# Designing a minibinder for a MaoC family dehydratase

The target is a MaoC family dehydratase from Bacteroidota.

Target sequence: MDKKSIEVGEKYFHQISFSQNDVIKFAELTNDTNPIHLDEEYASKSIFKKTIVPGFLSGAVFSKVFGTLFPGIGTIYLYQEMKFKKPVFVNENYLAEFEVLEIDKIKNRATIYCKLIDLVGTIYIEGKAIVMHPDRIN

Starting binder sequence: GREDEIAQDLQQIYASTGVPDSKKRAKLLKKFVKKFDPSKEEVFAAHEFLNRDPEAQKIIKKYANQ

The predicted pose of the binder on its target:
Amino acid sequence: MDKKSIEVGEKYFHQISFSQNDVIKFAELTNDTNPIHLDEEYASKSIFKKTIVPGFLSGAVFSKVFGTLFPGIGTIYLYQEMKFKKPVFVNENYLAEFEVLEIDKIKNRATIYCKLIDLVGTIYIEGKAIVMHPDRIN
Amino acid sequence: GREDEIAQDLQQIYASTGVPDSKKRAKLLKKFVKKFDPSKEEVFAAHEFLNRDPEAQKIIKKYANQ
Repeated sequence: MDKKSIEVGEKYFHQISFSQNDVIKFAELTNDTNPIHLDEEYASKSIFKKTIVPGFLSGAVFSKVFGTLFPGIGTIYLYQEMKFKKPVFVNENYLAEFEVLEIDKIKNRATIYCKLIDLVGTIYIEGKAIVMHPDRIN
Repeated sequence: GREDEIAQDLQQIYASTGVPDSKKRAKLLKKFVKKFDPSKEEVFAAHEFLNRDPEAQKIIKKYANQ
């Protein structure tokens, strides 16, 4: 069965939560060892009062969704901007929310608005991406 | 049932709000949480329903054409 092309206004939602183990693995992989993410005593003296999830770890949810879910496998990631508006904490429940703003059918590209929110709609990350998919964007 | 009511309310919220109408959506979502006191599993299940159901998708696309 042929997959339907995505359309302007189409929305997609993805649940996500981050563990401290996720943060540790990210630090090990990237060598981003900023104590604000890893050291509870250091973080307790900060304005956040506890460790925070690295911005690019929490923002990586957009890549996961584009490349595996919406538009899905075969997506080529061309552009991403992100504003980090509020600290993201471990063991909290978030939703990644997506909305298709524009489609260029000639180039098979979509501009997709993306954000990370909590379950009452508070925005933690706000962004915009341009992706390409010859089969899902036409 | 309760699952259907949760999904219907979320559908209405997303149908009546869009990006960048985040303040209105946040206000409605707070009312939704107060109304149902839903578990995280219930909220996530409702959002997965919105992703999968073609009729729900038609309804929540409302702002795309305005």

Every structure and outcome here is a computed prediction, not a laboratory measurement.

## Trial 1: Tyr14Phe and Lys40Asn

With Tyr14Phe in helix 1 and Lys40Asn in helix 3, the binder is predicted to form a less stable complex. The pair removes a hydroxyl and a positive charge. Neither the starting design nor this variant can be placed reliably on the target, so no contact explains the loss.

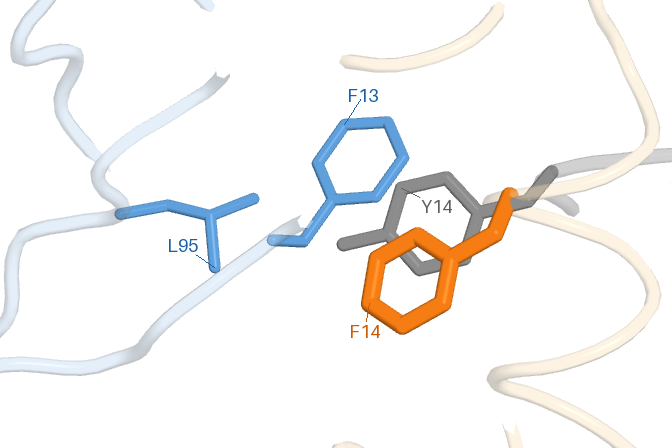
Binder Tyr14Phe, with the old side chain in gray, the new one in orange, and target Phe13 and Leu95 in blue. The close-ups each come from a single predicted structure, whose polar contacts are dashed; the text goes by what most predictions agree on, which may be fewer bonds.

## Trial 2: Asn51Leu

Asn51Leu, in helix 3, is expected to leave the binder less able to bind. Leucine is close to asparagine in size, but its side chain cannot form hydrogen bonds. The amide may matter, though that is only an inference while the binding mode is unresolved.

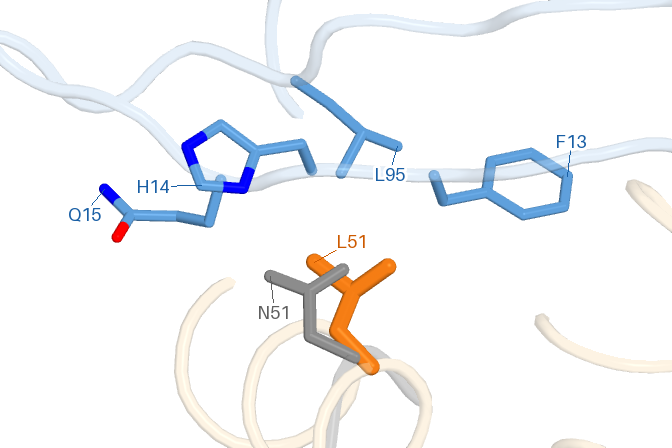
Binder Asn51Leu with target Phe13, His14, Gln15 and Leu95.

## Trial 3: Val43Gln and Ala64Val

Introduced together, Val43Gln in helix 3 and Ala64Val in helix 4 lower the predicted affinity. One makes a hydrophobic position polar, and the other adds a β-branched residue, which helices generally accept less readily than alanine. There are no dependable contacts to tell their effects apart.

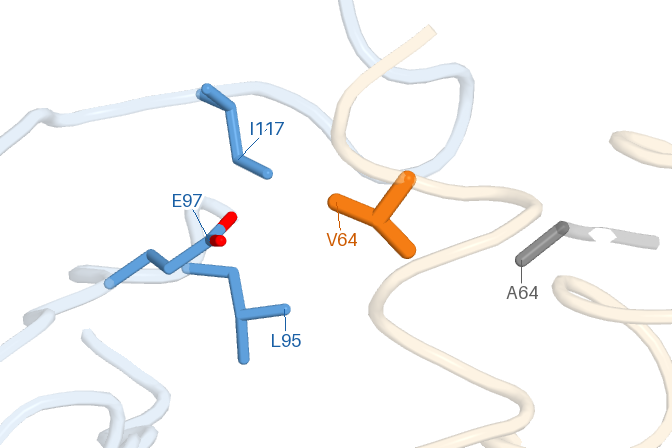
Binder Ala64Val with target Leu95, Glu97 and Ile117.

## Trial 4: Tyr14Leu and Arg25Glu

If Tyr14Leu and Arg25Glu are tested together, they should come out behind the best design so far. Helix 1 loses an aromatic ring and a charge in helix 2 is reversed, yet the binder's position remains uncertain.

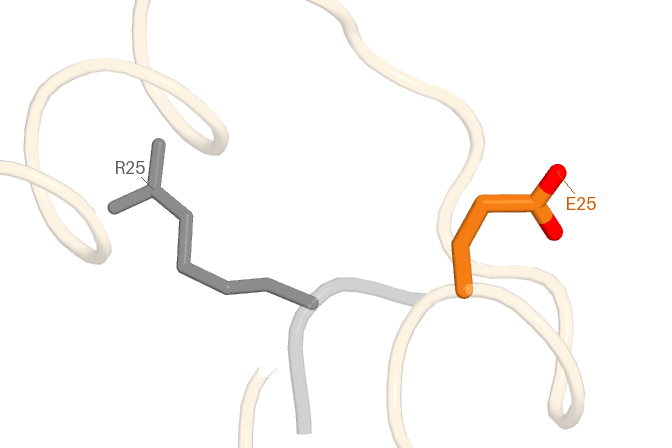
Binder Arg25Glu, with no target residue near enough to draw.

## Trial 5: Tyr14Thr and Lys40Met

The computed effect of Tyr14Thr with Lys40Met is weaker engagement of the target. Threonine keeps a hydroxyl on a much smaller side chain, while methionine keeps much of lysine's reach without its charge. Again, no credible interface emerges to explain the result.

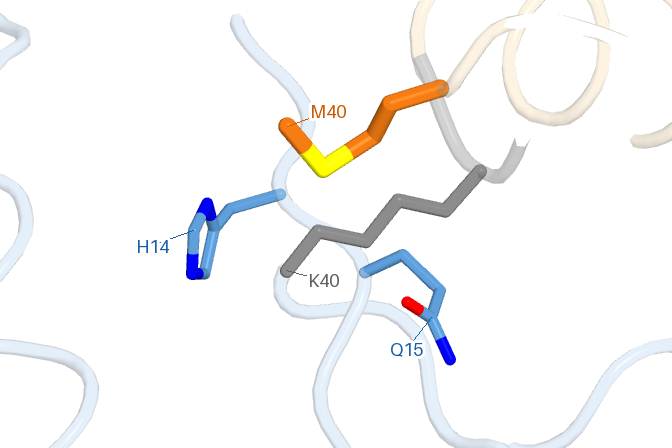
Binder Lys40Met with target His14 and Gln15.

## Trial 6: Phe44Leu and Lys61Arg

Assuming the binder acquires Phe44Leu in helix 3 and Lys61Arg in helix 4, the complex is predicted to be about as stable as before. Both are conservative, one staying hydrophobic and the other positive. With the placement still in doubt, we cannot tell whether both are neutral or their effects cancel. Neither is kept.

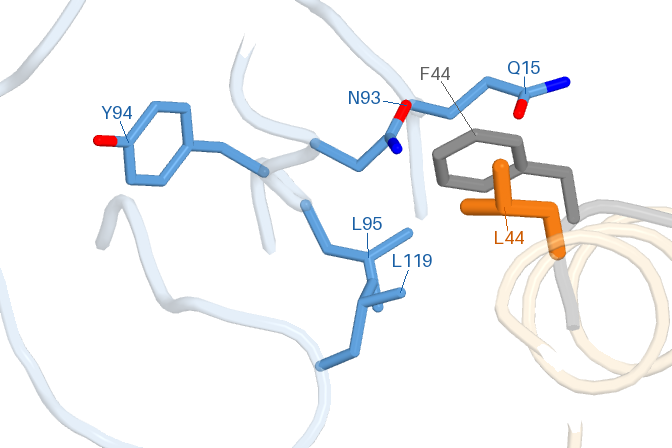
Binder Phe44Leu with target Gln15, Asn93, Tyr94, Leu95 and Leu119.

## Trial 7: Tyr14Ser and Ala26Glu

The variant combining Tyr14Ser and Ala26Glu is predicted to be less able to bind. It shrinks a large side chain in helix 1 and adds an acid to helix 2. No trustworthy contacts account for the decline.

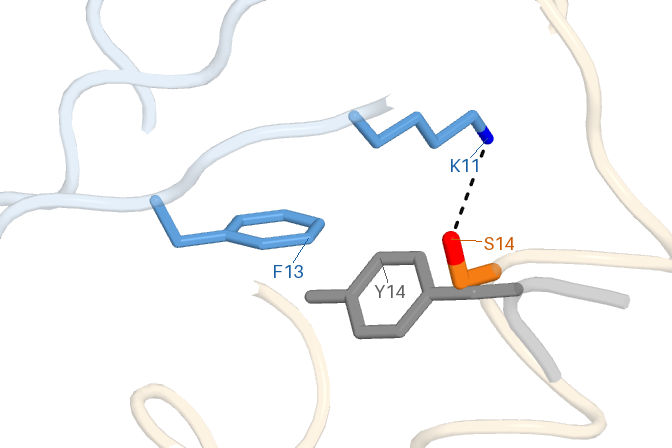
Binder Tyr14Ser with target Lys11 and Phe13.

## Trial 8: Glu48Phe

Introduced into helix 3, Glu48Phe compromises the computed affinity. An aromatic ring can help when it finds a complementary surface, but this one gives the binder no defined docking site. It also costs a charged residue that generally suits helices.

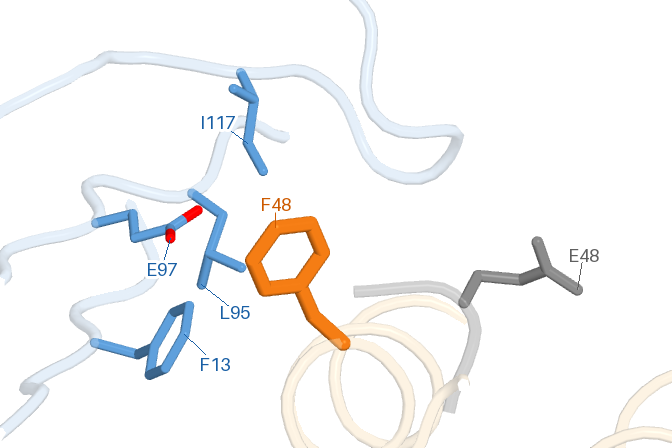
Binder Glu48Phe with target Phe13, Leu95, Glu97 and Ile117.

## Trial 9: Tyr14Met and Asn51His

Tyr14Met with Asn51His is expected to fall behind the best design so far, and the binding mode stays unresolved. Five replacements for binder Tyr14 have now fared worse. That hints at a preference for tyrosine, although each came with a second mutation.

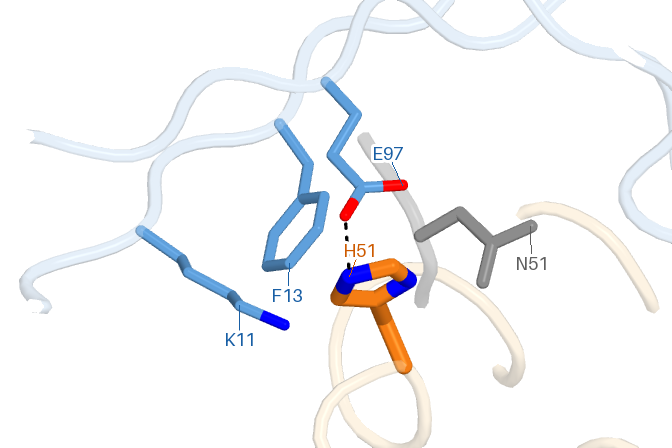
Binder Asn51His with target Lys11, Phe13 and Glu97.

## Trial 10: Lys30Ile and Phe44Tyr

For Lys30Ile in helix 2 and Phe44Tyr in helix 3, the prediction is reduced target engagement. A flexible, charged side chain becomes branched and hydrophobic, and a ring gains a hydroxyl. The complex is too uncertain to show which matters.

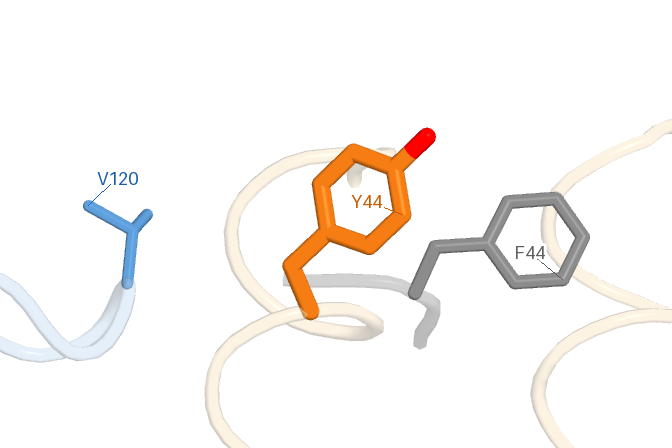
Binder Phe44Tyr with target Val120.

## Trial 11: Leu29Ile and His47Trp

Should the binder acquire Leu29Ile in helix 2 and His47Trp in helix 3, the modelled complex becomes less stable. Moving a branch toward the backbone or enlarging a ring could disturb packing, but there are no reliable contacts to confirm either.

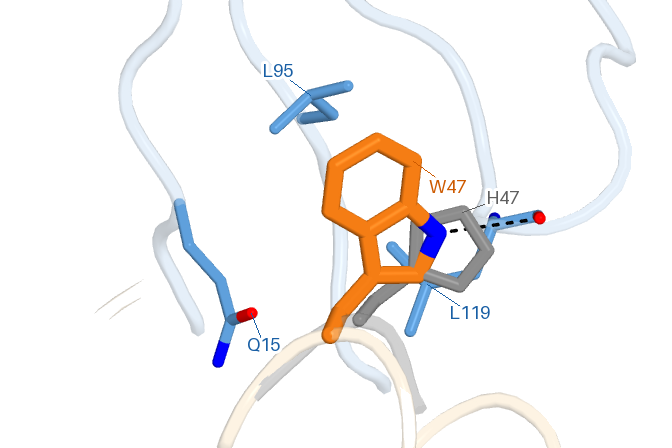
Binder His47Trp with target Gln15, Leu95 and Leu119.

## Trial 12: Gln57Lys and Ala64Glu

Gln57Lys and Ala64Glu, both in helix 4, are expected to leave the binder less able to bind. Neither new charge has an identifiable partner on the target. The starting sequence remains the best design so far.

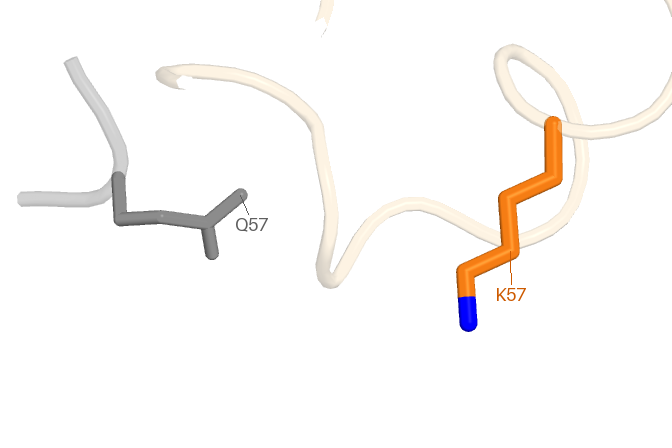
Binder Gln57Lys, with no target residue within drawing range.

## Trial 13: Val19Lys and Arg25Gln

Introduced together, Val19Lys and Arg25Gln greatly improve the predicted affinity. The binder, previously unplaced, now settles against the target's β-strands. Its Gln25, in helix 2, hydrogen bonds to target Glu97 and Lys115, while its Lys19, in the preceding loop, only grazes target Glu99 and Leu101.

A neutral amide plausibly suits this spot because it can donate to the acid and accept from the lysine. Arginine, or the glutamate of trial 4, would face a like charge on one side. Still, neither mutation is tested alone, so the credit belongs to the pair. Both are carried forward.

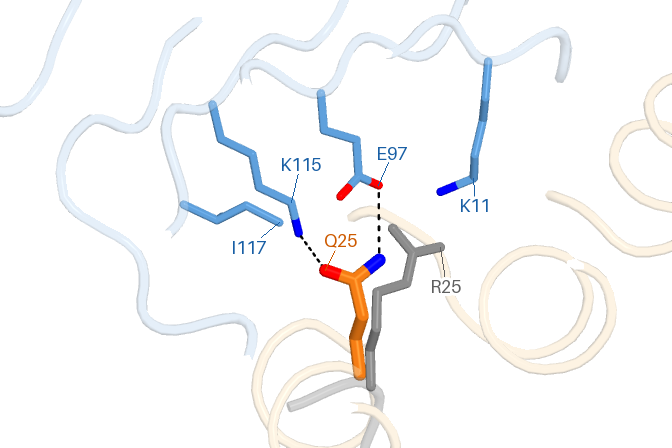
Binder Arg25Gln with target Lys11, Glu97, Lys115 and Ile117.

## Trial 14: Lys61Arg

Tested alone on this new background, Lys61Arg should come out ahead of the best design so far. The binder's lysine, in helix 4, forms a salt bridge with target Glu7, rests against Gly9 and Glu10, and lies close to the like-charged Lys4. Arginine keeps the bridge and the nearby like charge, but now fits against Glu7 and Gly9. Binder Ala64 loses its contact with target Gly9.

The broad guanidinium group may engage Glu7 more fully. The same mutation gave no net gain in trial 6, where it came with Phe44Leu in a binder with no settled position. This time it is kept.

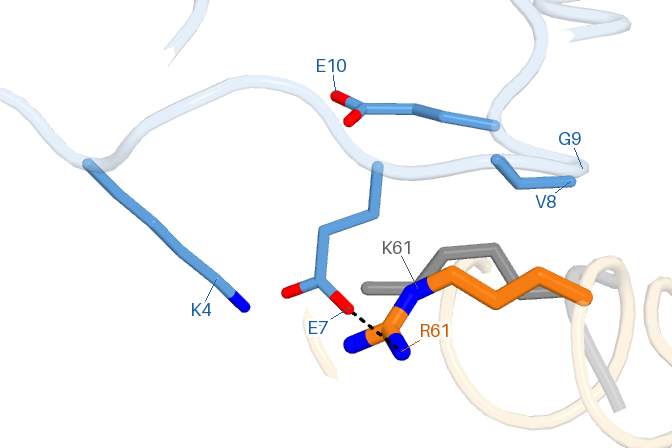
Binder Lys61Arg with target Lys4, Glu7, Val8, Gly9 and Glu10.

## Trial 15: Ser16Asn and Arg61Ile

The predicted effect of Ser16Asn with Arg61Ile is a large drop in target engagement. Beforehand, binder Ser16 in helix 1 touches target Gly9 and hydrogen bonds to Glu99, and binder Arg61 pairs with target Glu7. Afterward, the binder can no longer be placed reliably.

Isoleucine cannot make the salt bridge, and asparagine may not fit where the smaller serine does. Either or both could be responsible, and both are discarded.

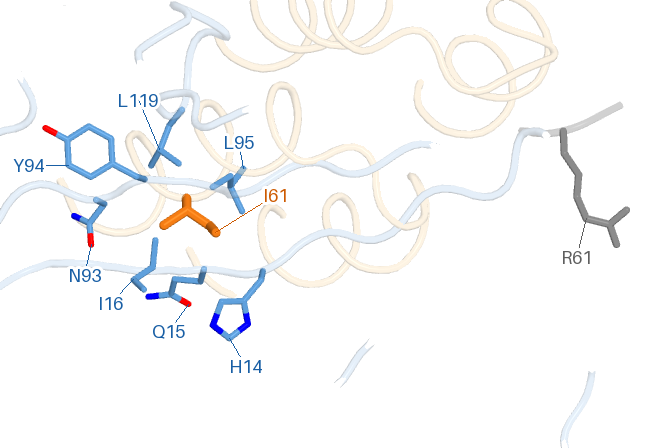
Binder Arg61Ile, laid onto the earlier design's pose, with target His14, Gln15, Ile16, Asn93, Tyr94, Leu95 and Leu119.

## Trial 16: Pro20Asp and Tyr63Arg

Assuming the binder acquires Pro20Asp and Tyr63Arg, the complex is predicted to be much more stable. In the binder's loop, Pro20 lies against target Leu101 and Tyr113, whereas Asp20 makes no persistent target contact. In helix 4, Tyr63 has no lasting partner, and Arg63 just brushes target Glu99.

These contacts do not explain so large a gain. Replacing proline may let the loop relax, and arginine may feel some attraction to Glu99, but both ideas are conjecture. The two mutations are carried forward together.

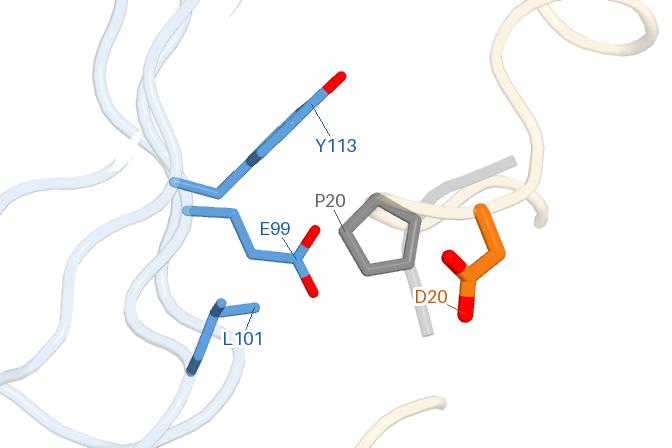
Binder Pro20Asp with target Glu99, Leu101 and Tyr113.

## Trial 17: Gly18Asn and Arg61Lys

The variant with Gly18Asn and Arg61Lys is expected to be less able to bind. In the binder's loop, Asn18 skims target Lys11 and Glu99 just as glycine does. Binder Lys61 retains the salt bridge to target Glu7 and adds contact with Glu10. Binder Tyr14 trades its packing against target Lys11 for a backbone hydrogen bond.

The decline agrees with the preference for arginine in trial 14, though losing a flexible loop glycine could also contribute. Neither mutation is kept.

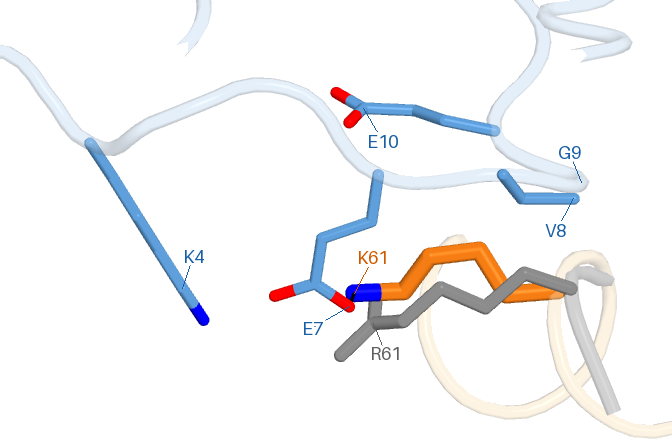
Binder Arg61Lys with target Lys4, Glu7, Val8, Gly9 and Glu10.

## Trial 18: Ser22Gly and Ala26Tyr

Introduced into helix 2, Ser22Gly and Ala26Tyr severely compromise the predicted affinity. Binder Ser22 hydrogen bonds to target Tyr113 and Lys115 and sits against Ile123; glycine keeps only a faint touch on Ile123. Binder Ala26 meets target Gly121, and tyrosine extends that contact to Val120 and Thr122.

Elsewhere, binder Lys19 gains a backbone hydrogen bond to target Tyr113, but binder Tyr14, Lys30 and Leu50 lose their packing against target Glu97, Val120 and Phe13, respectively. The missing hydroxyl may be costly, and the large ring may push the binder out of register. Both mutations are dropped.

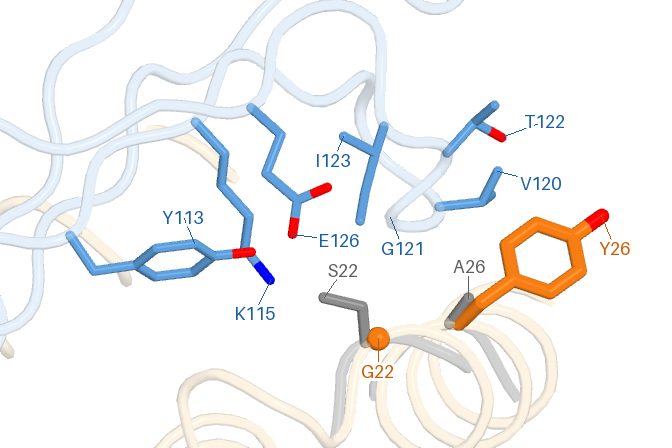
Binder Ala26Tyr and Ser22Gly with target Tyr113, Lys115, Val120, Gly121, Thr122, Ile123 and Glu126.

## The final design

The best design overall comes from trial 16 and carries Val19Lys, Pro20Asp, Arg25Gln, Lys61Arg and Tyr63Arg. It is predicted to bind far better than the start, with a confidently modelled interface.

Final binder sequence: GREDEIAQDLQQIYASTGKDDSKKQAKLLKKFVKKFDPSKEEVFAAHEFLNRDPEAQKIIRKRANQ

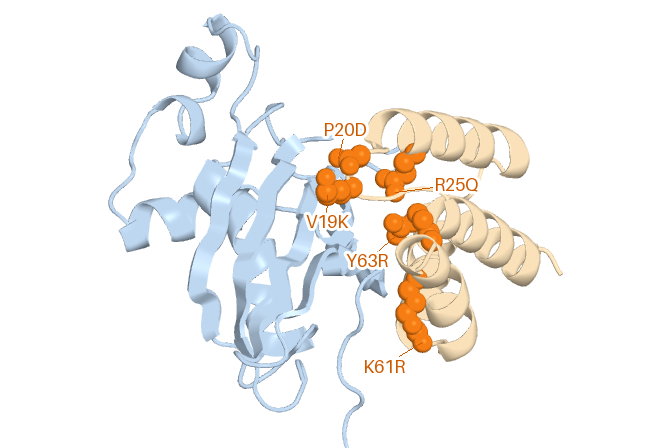
The whole final complex, with the target in pale blue, the binder in pale orange and the side chains that differ from the start as orange spheres.

## What this target wants from a binder

The predictions favor neutral hydrogen-bonding side chains facing the charged part of the target's strands. Binder Gln25 bridges target Glu97 and Lys115, and binder Ser22 reaches target Tyr113 and Lys115. Next to these, they favor a small residue at binder position 26, opposite target Gly121, with binder Leu29, Lys30 and Val33 gathered around target Val120.

The modelled hydrophobic contacts call for rings and nonpolar side chains. Binder Tyr14, His47 and Leu50 meet target Phe13, while binder Phe44 covers target Leu95 and Leu119. The amides of binder Asn51 and Gln57 hydrogen bond to the target backbone at Phe13 and Lys11, and the binder's loop adds backbone hydrogen bonds from Thr17 to target Lys11 and from Lys19 to target Glu99. Most of these roles are read from the final model and are not isolated by mutation.

Arginine at binder position 61, paired with target Glu7, is the one improvement shown by a single mutation. The predictions also favor Lys19 together with Gln25, and Asp20 together with Arg63. They argue against hydrophobic replacements at binder Glu48 and Asn51, at least in the starting design. On the evidence of paired mutations, they also discourage replacing binder Tyr14, enlarging Ser16 or Ala26, and giving up the Ser22 hydroxyl or the Arg61 salt bridge.